The starting design is a minibinder of 82 residues that sits with its third and fourth helices against the plant protein RSI-1.

Target: MVLTYLVIAQSLKGYKKLRPRDCKPKCTYRCSATSHKKPCMFFCQKCCAKCLCVPKGVYGNKQACACYNNWKTKEGKPKCP

Starting design: GDEYKEVIKEFIERIDELTVNEIFEEMDRMATDPKFSPEMQRDILEFREYIEKNLVDPKNPDAQIEEVAEDVREFLQQYLKQ

Predicted complex (target, then binder):
């Protein structure tokens, strides 16, 4: 219990909602390695507008942004790159 | 100069009457339409292919028609703001 609480608390401490204006530069970095930059930028910014969070790195790490990680289409496909 | 904007406006006005495959067909037409710059053509084709591959179930594409129409409208509206 205590260890689990500390891990959760430490994760929340290192995590801060973005301002809306921060979405574009965070998405620019997130989408910098994909061959599909335009769709990546579109959907990353759409998701960031709702979630005010972009996972760190150029791929993966979506667990750091629960809203971003959990946004699915009606058919259950991930919406956010 | 800006003839592509009228193509986009006309498409957006009727997009809610289209199936997903019809939306894709119209985007494919824009991607080869000389009224659009080469960069716009590439971006439109890339966006259309991304939606088809990543967001739509090929066995039941119209299950997501409302979501597809919304994303396509929003994407193309970016070109109307310049």
């Amino acid at each position: 219990m205590v260890l689990t609480y500390l891990v959760i608390a430490q994760s929340l401490k290192g995590y801060k909602k973005l301002r809306p204006r921060d979405c574009k530069p965070k998405c620019t970095y997130r989408c910098s390695a994909t061959s599909h930059k335009k769709p990546c930028m579109f959907f990353c910014q759409k998701c960031c507008a709702k979630c005010l969070c972009v996972p760190k790195g150029v791929y993966g790490n979506k667990q750091a942004c629960a809203c971003y990680n959990n946004w699915k289409t009606k058919e259950g496909k991930p919406k956010c790159p | 100069g800006d003839e592509y904007k009228e193509v986009i406006k006309e498409f957006i006005e009727r997009i809610d009457e289209l199936t997903v495959n019809e939306i894709f067909e119209e985007m494919d037409r824009m991607a080869t339409d000389p009224k659009f710059s080469p960069e716009m053509q590439r971006d439109i084709l890339e966006f259309r292919e991304y939606i088809e591959k990543n967001l739509v179930d090929p066995k039941n594409p119209d299950a997501q028609i409302e979501e597809v129409a919304e994303d396509v409208r929003e994407f193309l509206q970016q070109y109307l703001k310049q």

All structures and outcomes here come from computer prediction, and none from measurement.

On the binder's third helix, F47, Y50 and L55 gather around the target's P39, F42 and F43. On its fourth, E67, D71 and E74 form salt bridges with the target's K46 and K79, while F75 rests on target K38 and F42. Each round alters the binder and is compared with the incumbent, the best design so far.

## Round 1

What follows from F to L at position 47 and Y to W at position 50?

Prediction: The pair comes out ahead and becomes the incumbent. Where F47 touches target P39, F42 and F43, L47 meets only F43. W50 keeps the tyrosine's contacts with target P39 and F43 and adds H36, C40 and P81. The smaller leucine may make room for the broad indole, though neither replacement is tested alone.

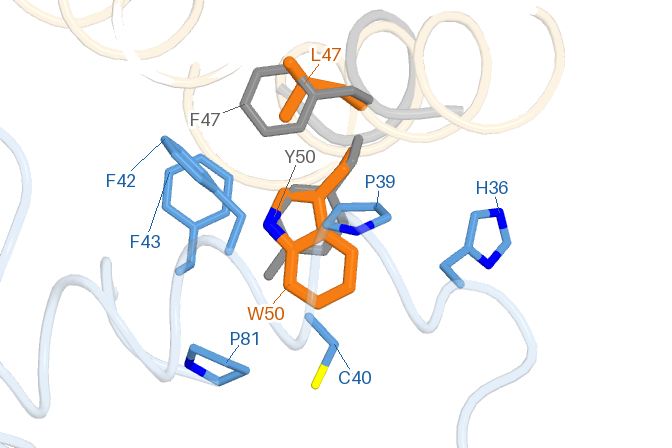
Binder replacements F to L at 47 and Y to W at 50 beside target P39, F42 and F43, with old side chains gray, new ones orange and target residues blue. Each close-up shows one of several predicted models, with close polar atoms joined by dashes; a bond that most other predictions lack is treated as absent in the text.

## Round 2

Suppose we try L to F at position 47 and Q to Y at position 64?

Prediction: This is severely damaging. The incumbent's L47 rests on target F43 and its Q64 on target E75, but the variant cannot be placed reliably. Phenylalanine fits at 47 in the starting design, so crowding with W50 is one possibility and the new tyrosine another.

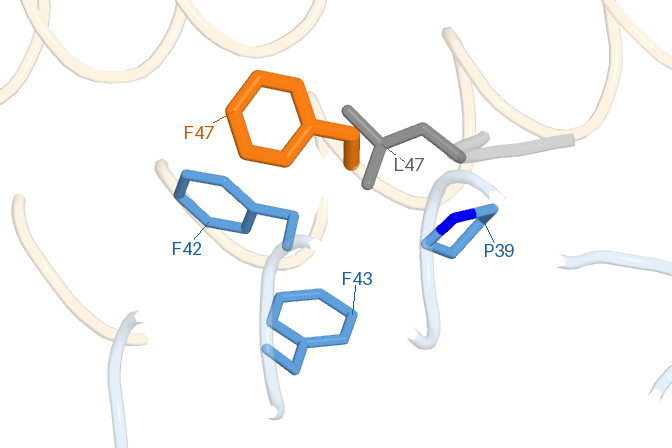
L to F at binder position 47, with target P39, F42 and F43.

## Round 3

How does the binder take E to P at position 46 and V to A at position 56?

Prediction: It falls far behind. Binder E46 lies against target H36 and P39, and proline retains only P39. Proline also lacks the amide hydrogen that a helix needs, a likely cost. In the binder's loop, A56 gains a backbone hydrogen bond to target K77, which valine only grazes.

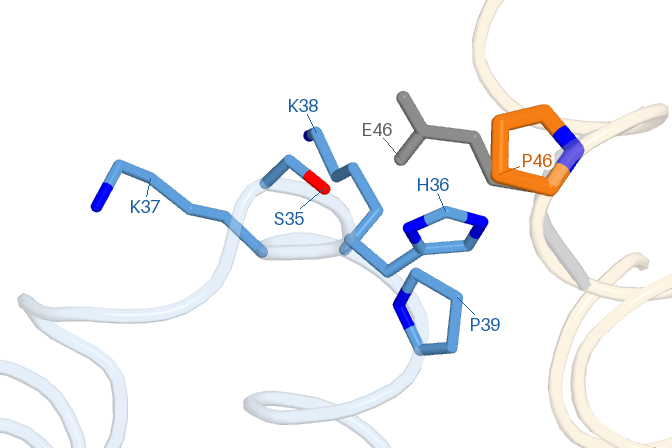
E to P at binder position 46, near target H36 and P39.

## Round 4

Do D to E at position 43 and L to I at position 55 make a difference?

Prediction: The combination is damaging. Either acid at 43 touches target K38. Isoleucine keeps the leucine's contacts with target F43 and T73 but loses K79, perhaps because it branches closer to the backbone. Contacts also appear elsewhere, so the cause is uncertain.

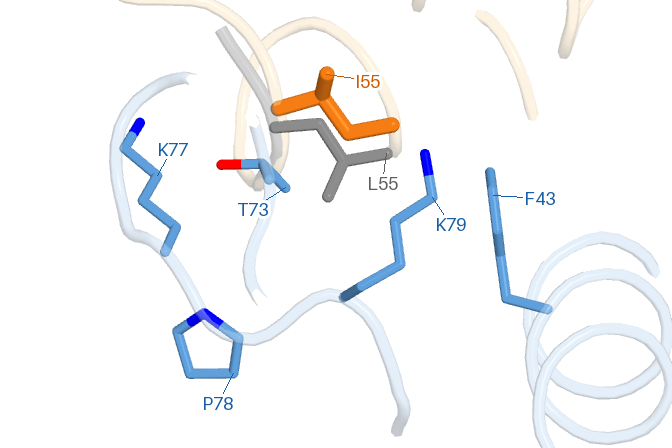
L to I at binder position 55, with target F43, T73 and K79.

## Round 5

What about N to W at position 54 with Q to Y at position 64?

Prediction: The variant comes out behind. Tryptophan, like asparagine, only brushes target K77 and P78, and tyrosine lies on target E75 as glutamine does. The added bulk finds no new partners, and binder L55 loses touch with target K79.

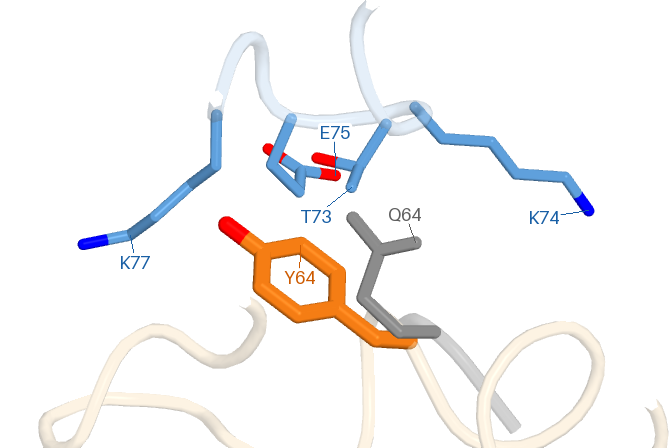
Q to Y at binder position 64, near target T73, K74 and E75.

## Round 6

Where do L to W at position 47 and Q to K at position 64 lead?

Prediction: They prove very damaging, leaving no dependable model of the complex. Lysine might in principle pair with target E75, the glutamine's neighbour, but target K74 and K77 are nearby too. A second tryptophan may also be too large for the leucine's place on target F43.

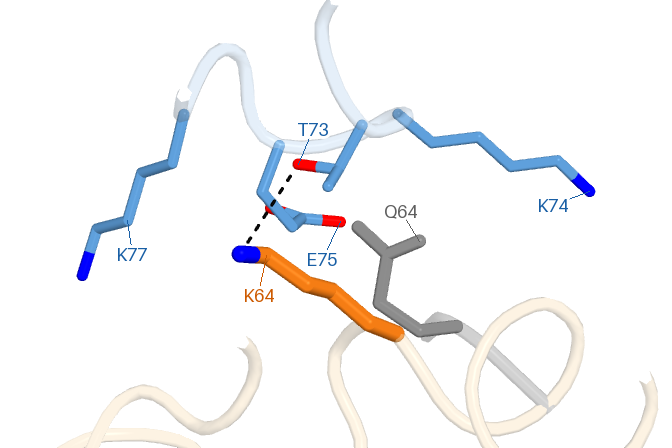
Q to K at binder position 64, with target K74, E75 and K77.

## Round 7

What happens with N to D at position 54 and D to N at position 71?

Prediction: The design drops far behind, and its placement becomes uncertain. Binder N54 hardly meets the target, whereas D71 forms salt bridges with target K46 and K79. Asparagine has a similar shape but no charge, making those bridges the likelier loss.

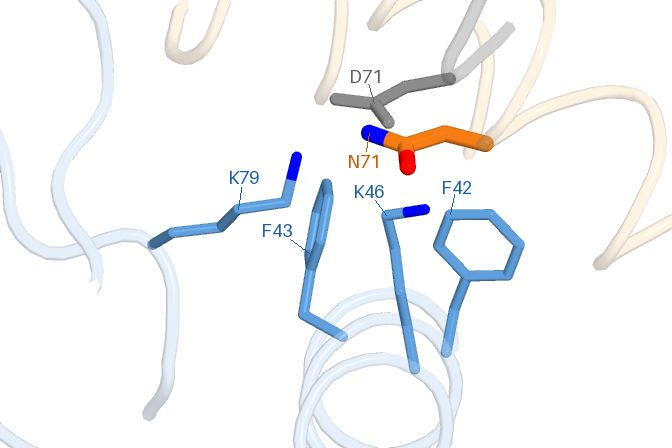
D to N at binder position 71, with target K46 and K79.

## Round 8

How do D to E at position 71 and F to Y at position 75 fare?

Prediction: Together they are strongly damaging. Glutamate keeps both salt bridges, but tyrosine holds only target F42, giving up K38, and binder L47 leaves target F43. The longer acid or the added hydroxyl may disturb the fit, so preserving charge seems insufficient.

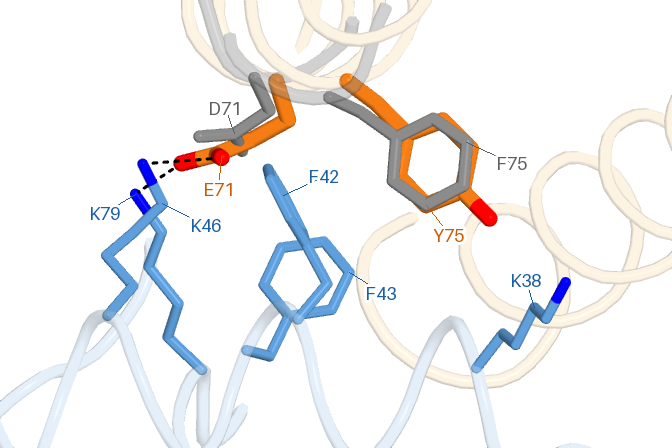
D to E at binder position 71 and F to Y at 75, with target K38, F42, K46 and K79.

## Round 9

And if we make W to Y at position 50 and L to E at position 55?

Prediction: This pair trails the incumbent. Y50 stays on target F43 and hydrogen-bonds to the backbone of K79, but loses H36, P39, C40 and P81. E55 keeps target T73 and forms a salt bridge with K79, while leaving F43. The polar gains apparently do not repay the lost packing.

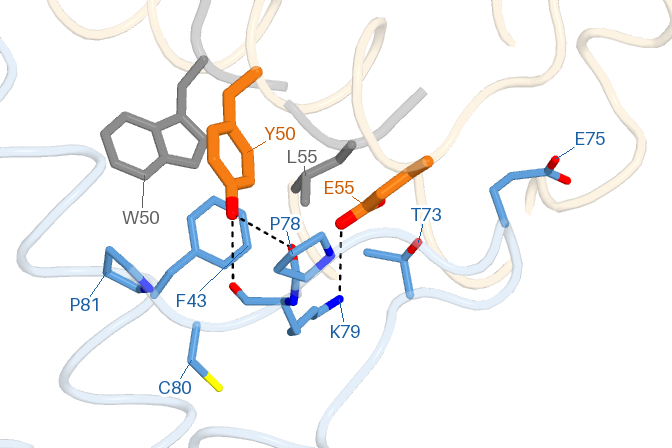
W to Y at binder position 50 and L to E at 55, with target F43, T73, K79 and P81.

## Round 10

What comes of Q to Y at position 64 alongside F to T at position 75?

Prediction: The damage is large, and no trustworthy arrangement emerges. Tyrosine at 64 still allows a modelled complex in round 5, so suspicion falls on removing the binder ring that covers target K38 and F42.

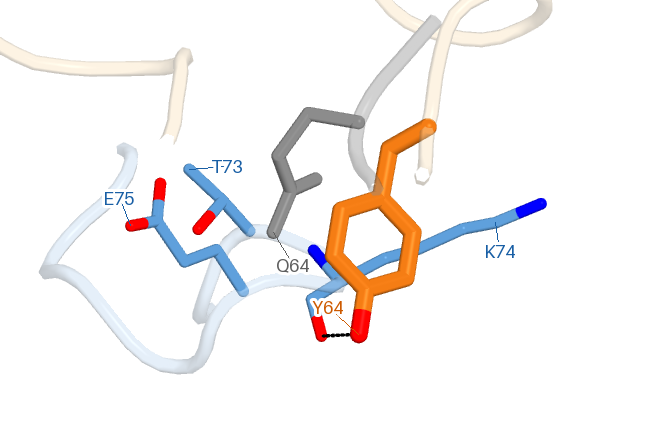
Q to Y at binder position 64, beside target T73, K74 and E75.

## Round 11

Now take N to S at position 54 with F to T at position 75: what changes?

Prediction: The variant lands far behind. Serine, like asparagine, only skims target K77 and P78. Threonine touches target F42 but no longer K38, suggesting that a short polar side chain covers this patch poorly.

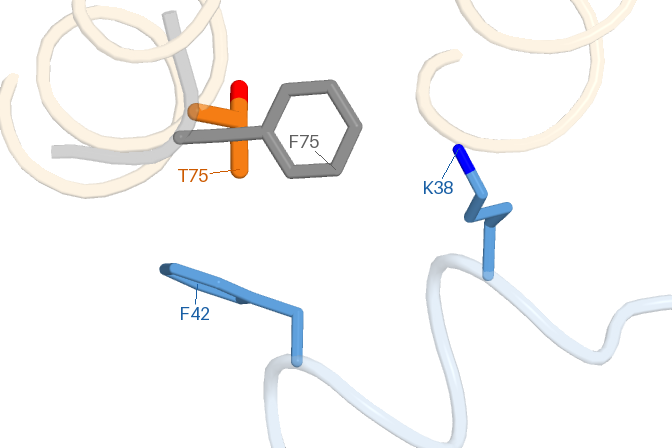
F to T at binder position 75, with target K38 and F42.

## Round 12

What is the effect of L to R at position 47 and E to A at position 74?

Prediction: It is heavily damaging, with no reliable placement. Arginine brings positive charge to the leucine's nonpolar spot on target F43. Alanine cannot supply the glutamate's salt bridge to target K46 and offers less surface to F42. Either could be responsible.

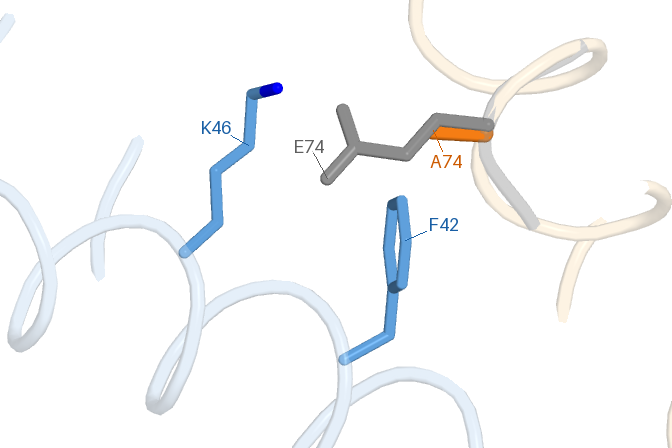
E to A at binder position 74, overlaid on the incumbent's pose, with target F42 and K46.

## Round 13

How does E to D at position 46 combine with F to L at position 75?

Prediction: The result comes out behind. Aspartate keeps target H36 and P39 and adds a hydrogen bond to H36, while leucine still meets target K38 and F42. The contacts do not explain the decline, though leucine offers less surface than a ring.

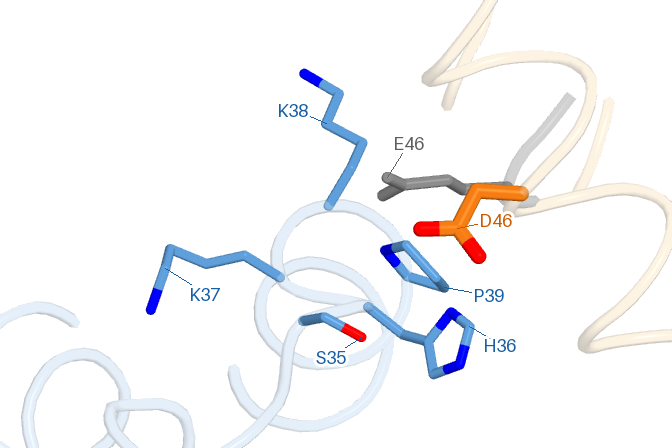
E to D at binder position 46, near target H36 and P39.

## Round 14

What do L to Q at position 55 and Q to A at position 64 do?

Prediction: They are tolerated, finishing about level, and the incumbent stays. Q55 loses target F43, keeps T73 and hydrogen-bonds to K79. A64 touches target K74 instead of E75. New backbone hydrogen bonds nearby, and a salt bridge from binder E70 to target K46, may offset the lost packing.

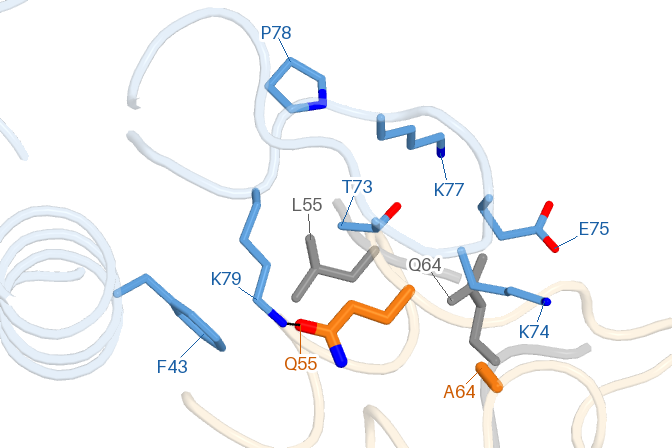
L to Q at binder position 55 and Q to A at 64, with target F43, K74, E75 and K79.

## Round 15

Consider D to I at position 71 with F to L at position 75: how does it go?

Prediction: It finishes far behind, without a credible arrangement. Isoleucine cannot replace the aspartate's bridges to target K46 and K79. Since leucine at 75 keeps its contacts in round 13, the missing charge is the stronger suspect.

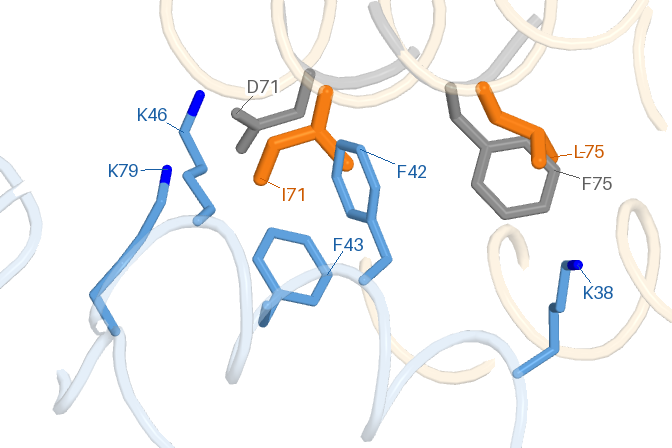
D to I at binder position 71 and F to L at 75, overlaid on the incumbent's pose, with target K38, F42, K46 and K79.

## Round 16

What do we get from E to S at position 46 and Q to N at position 64?

Prediction: The pair is advantageous and becomes the incumbent. Serine hydrogen-bonds to target H36, which glutamate merely rests against, and keeps P39. Asparagine trades the glutamine's contact with target E75 for hydrogen bonds to T73 and the backbone of K74. Both shorter side chains seem well spaced for their partners, but their contributions cannot be separated.

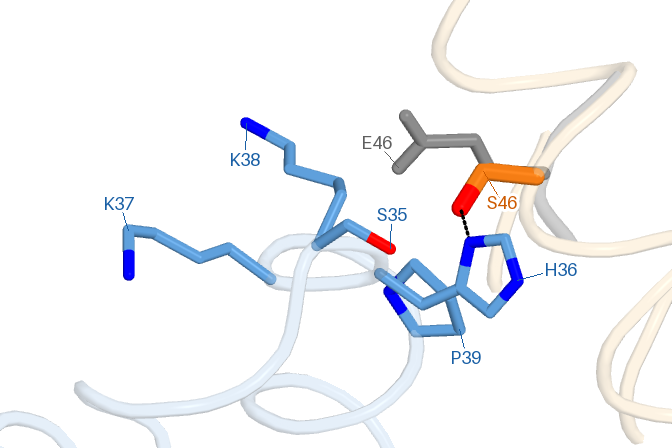
E to S at binder position 46, near target H36 and P39.

## What the target asks of a binder

The best design carries S46, L47, W50 and N64, from rounds 1 and 16. It comes out far ahead of the start in the prediction, with a confidently modelled interface.

Final design: GDEYKEVIKEFIERIDELTVNEIFEEMDRMATDPKFSPEMQRDILSLREWIEKNLVDPKNPDANIEEVAEDVREFLQQYLKQ

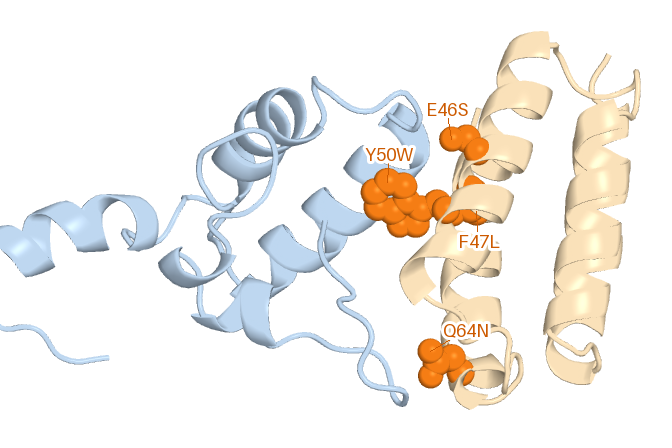
The final complex, with the target pale blue, the binder pale orange and side chains that differ from the start as orange spheres.

Because the replacements come in pairs, preferences at single positions remain inferences. The predictions favor a nonpolar centre: binder W50 spread over target H36, P39, C40, F43 and P81, a modest L47 on target F43, and binder F75 across target K38 and F42. Binder L55 joins that centre, though glutamine is tolerated there alongside A64.

Around it, they favor keeping binder E67, D71 and E74 opposite target K46 and K79, with short hydrogen-bonding side chains at binder positions 46 and 64. They argue against proline at 46, bulky or charged residues at 47 beside W50, large side chains at 64, loss of the acid at 71, and the tested alternatives to phenylalanine at 75.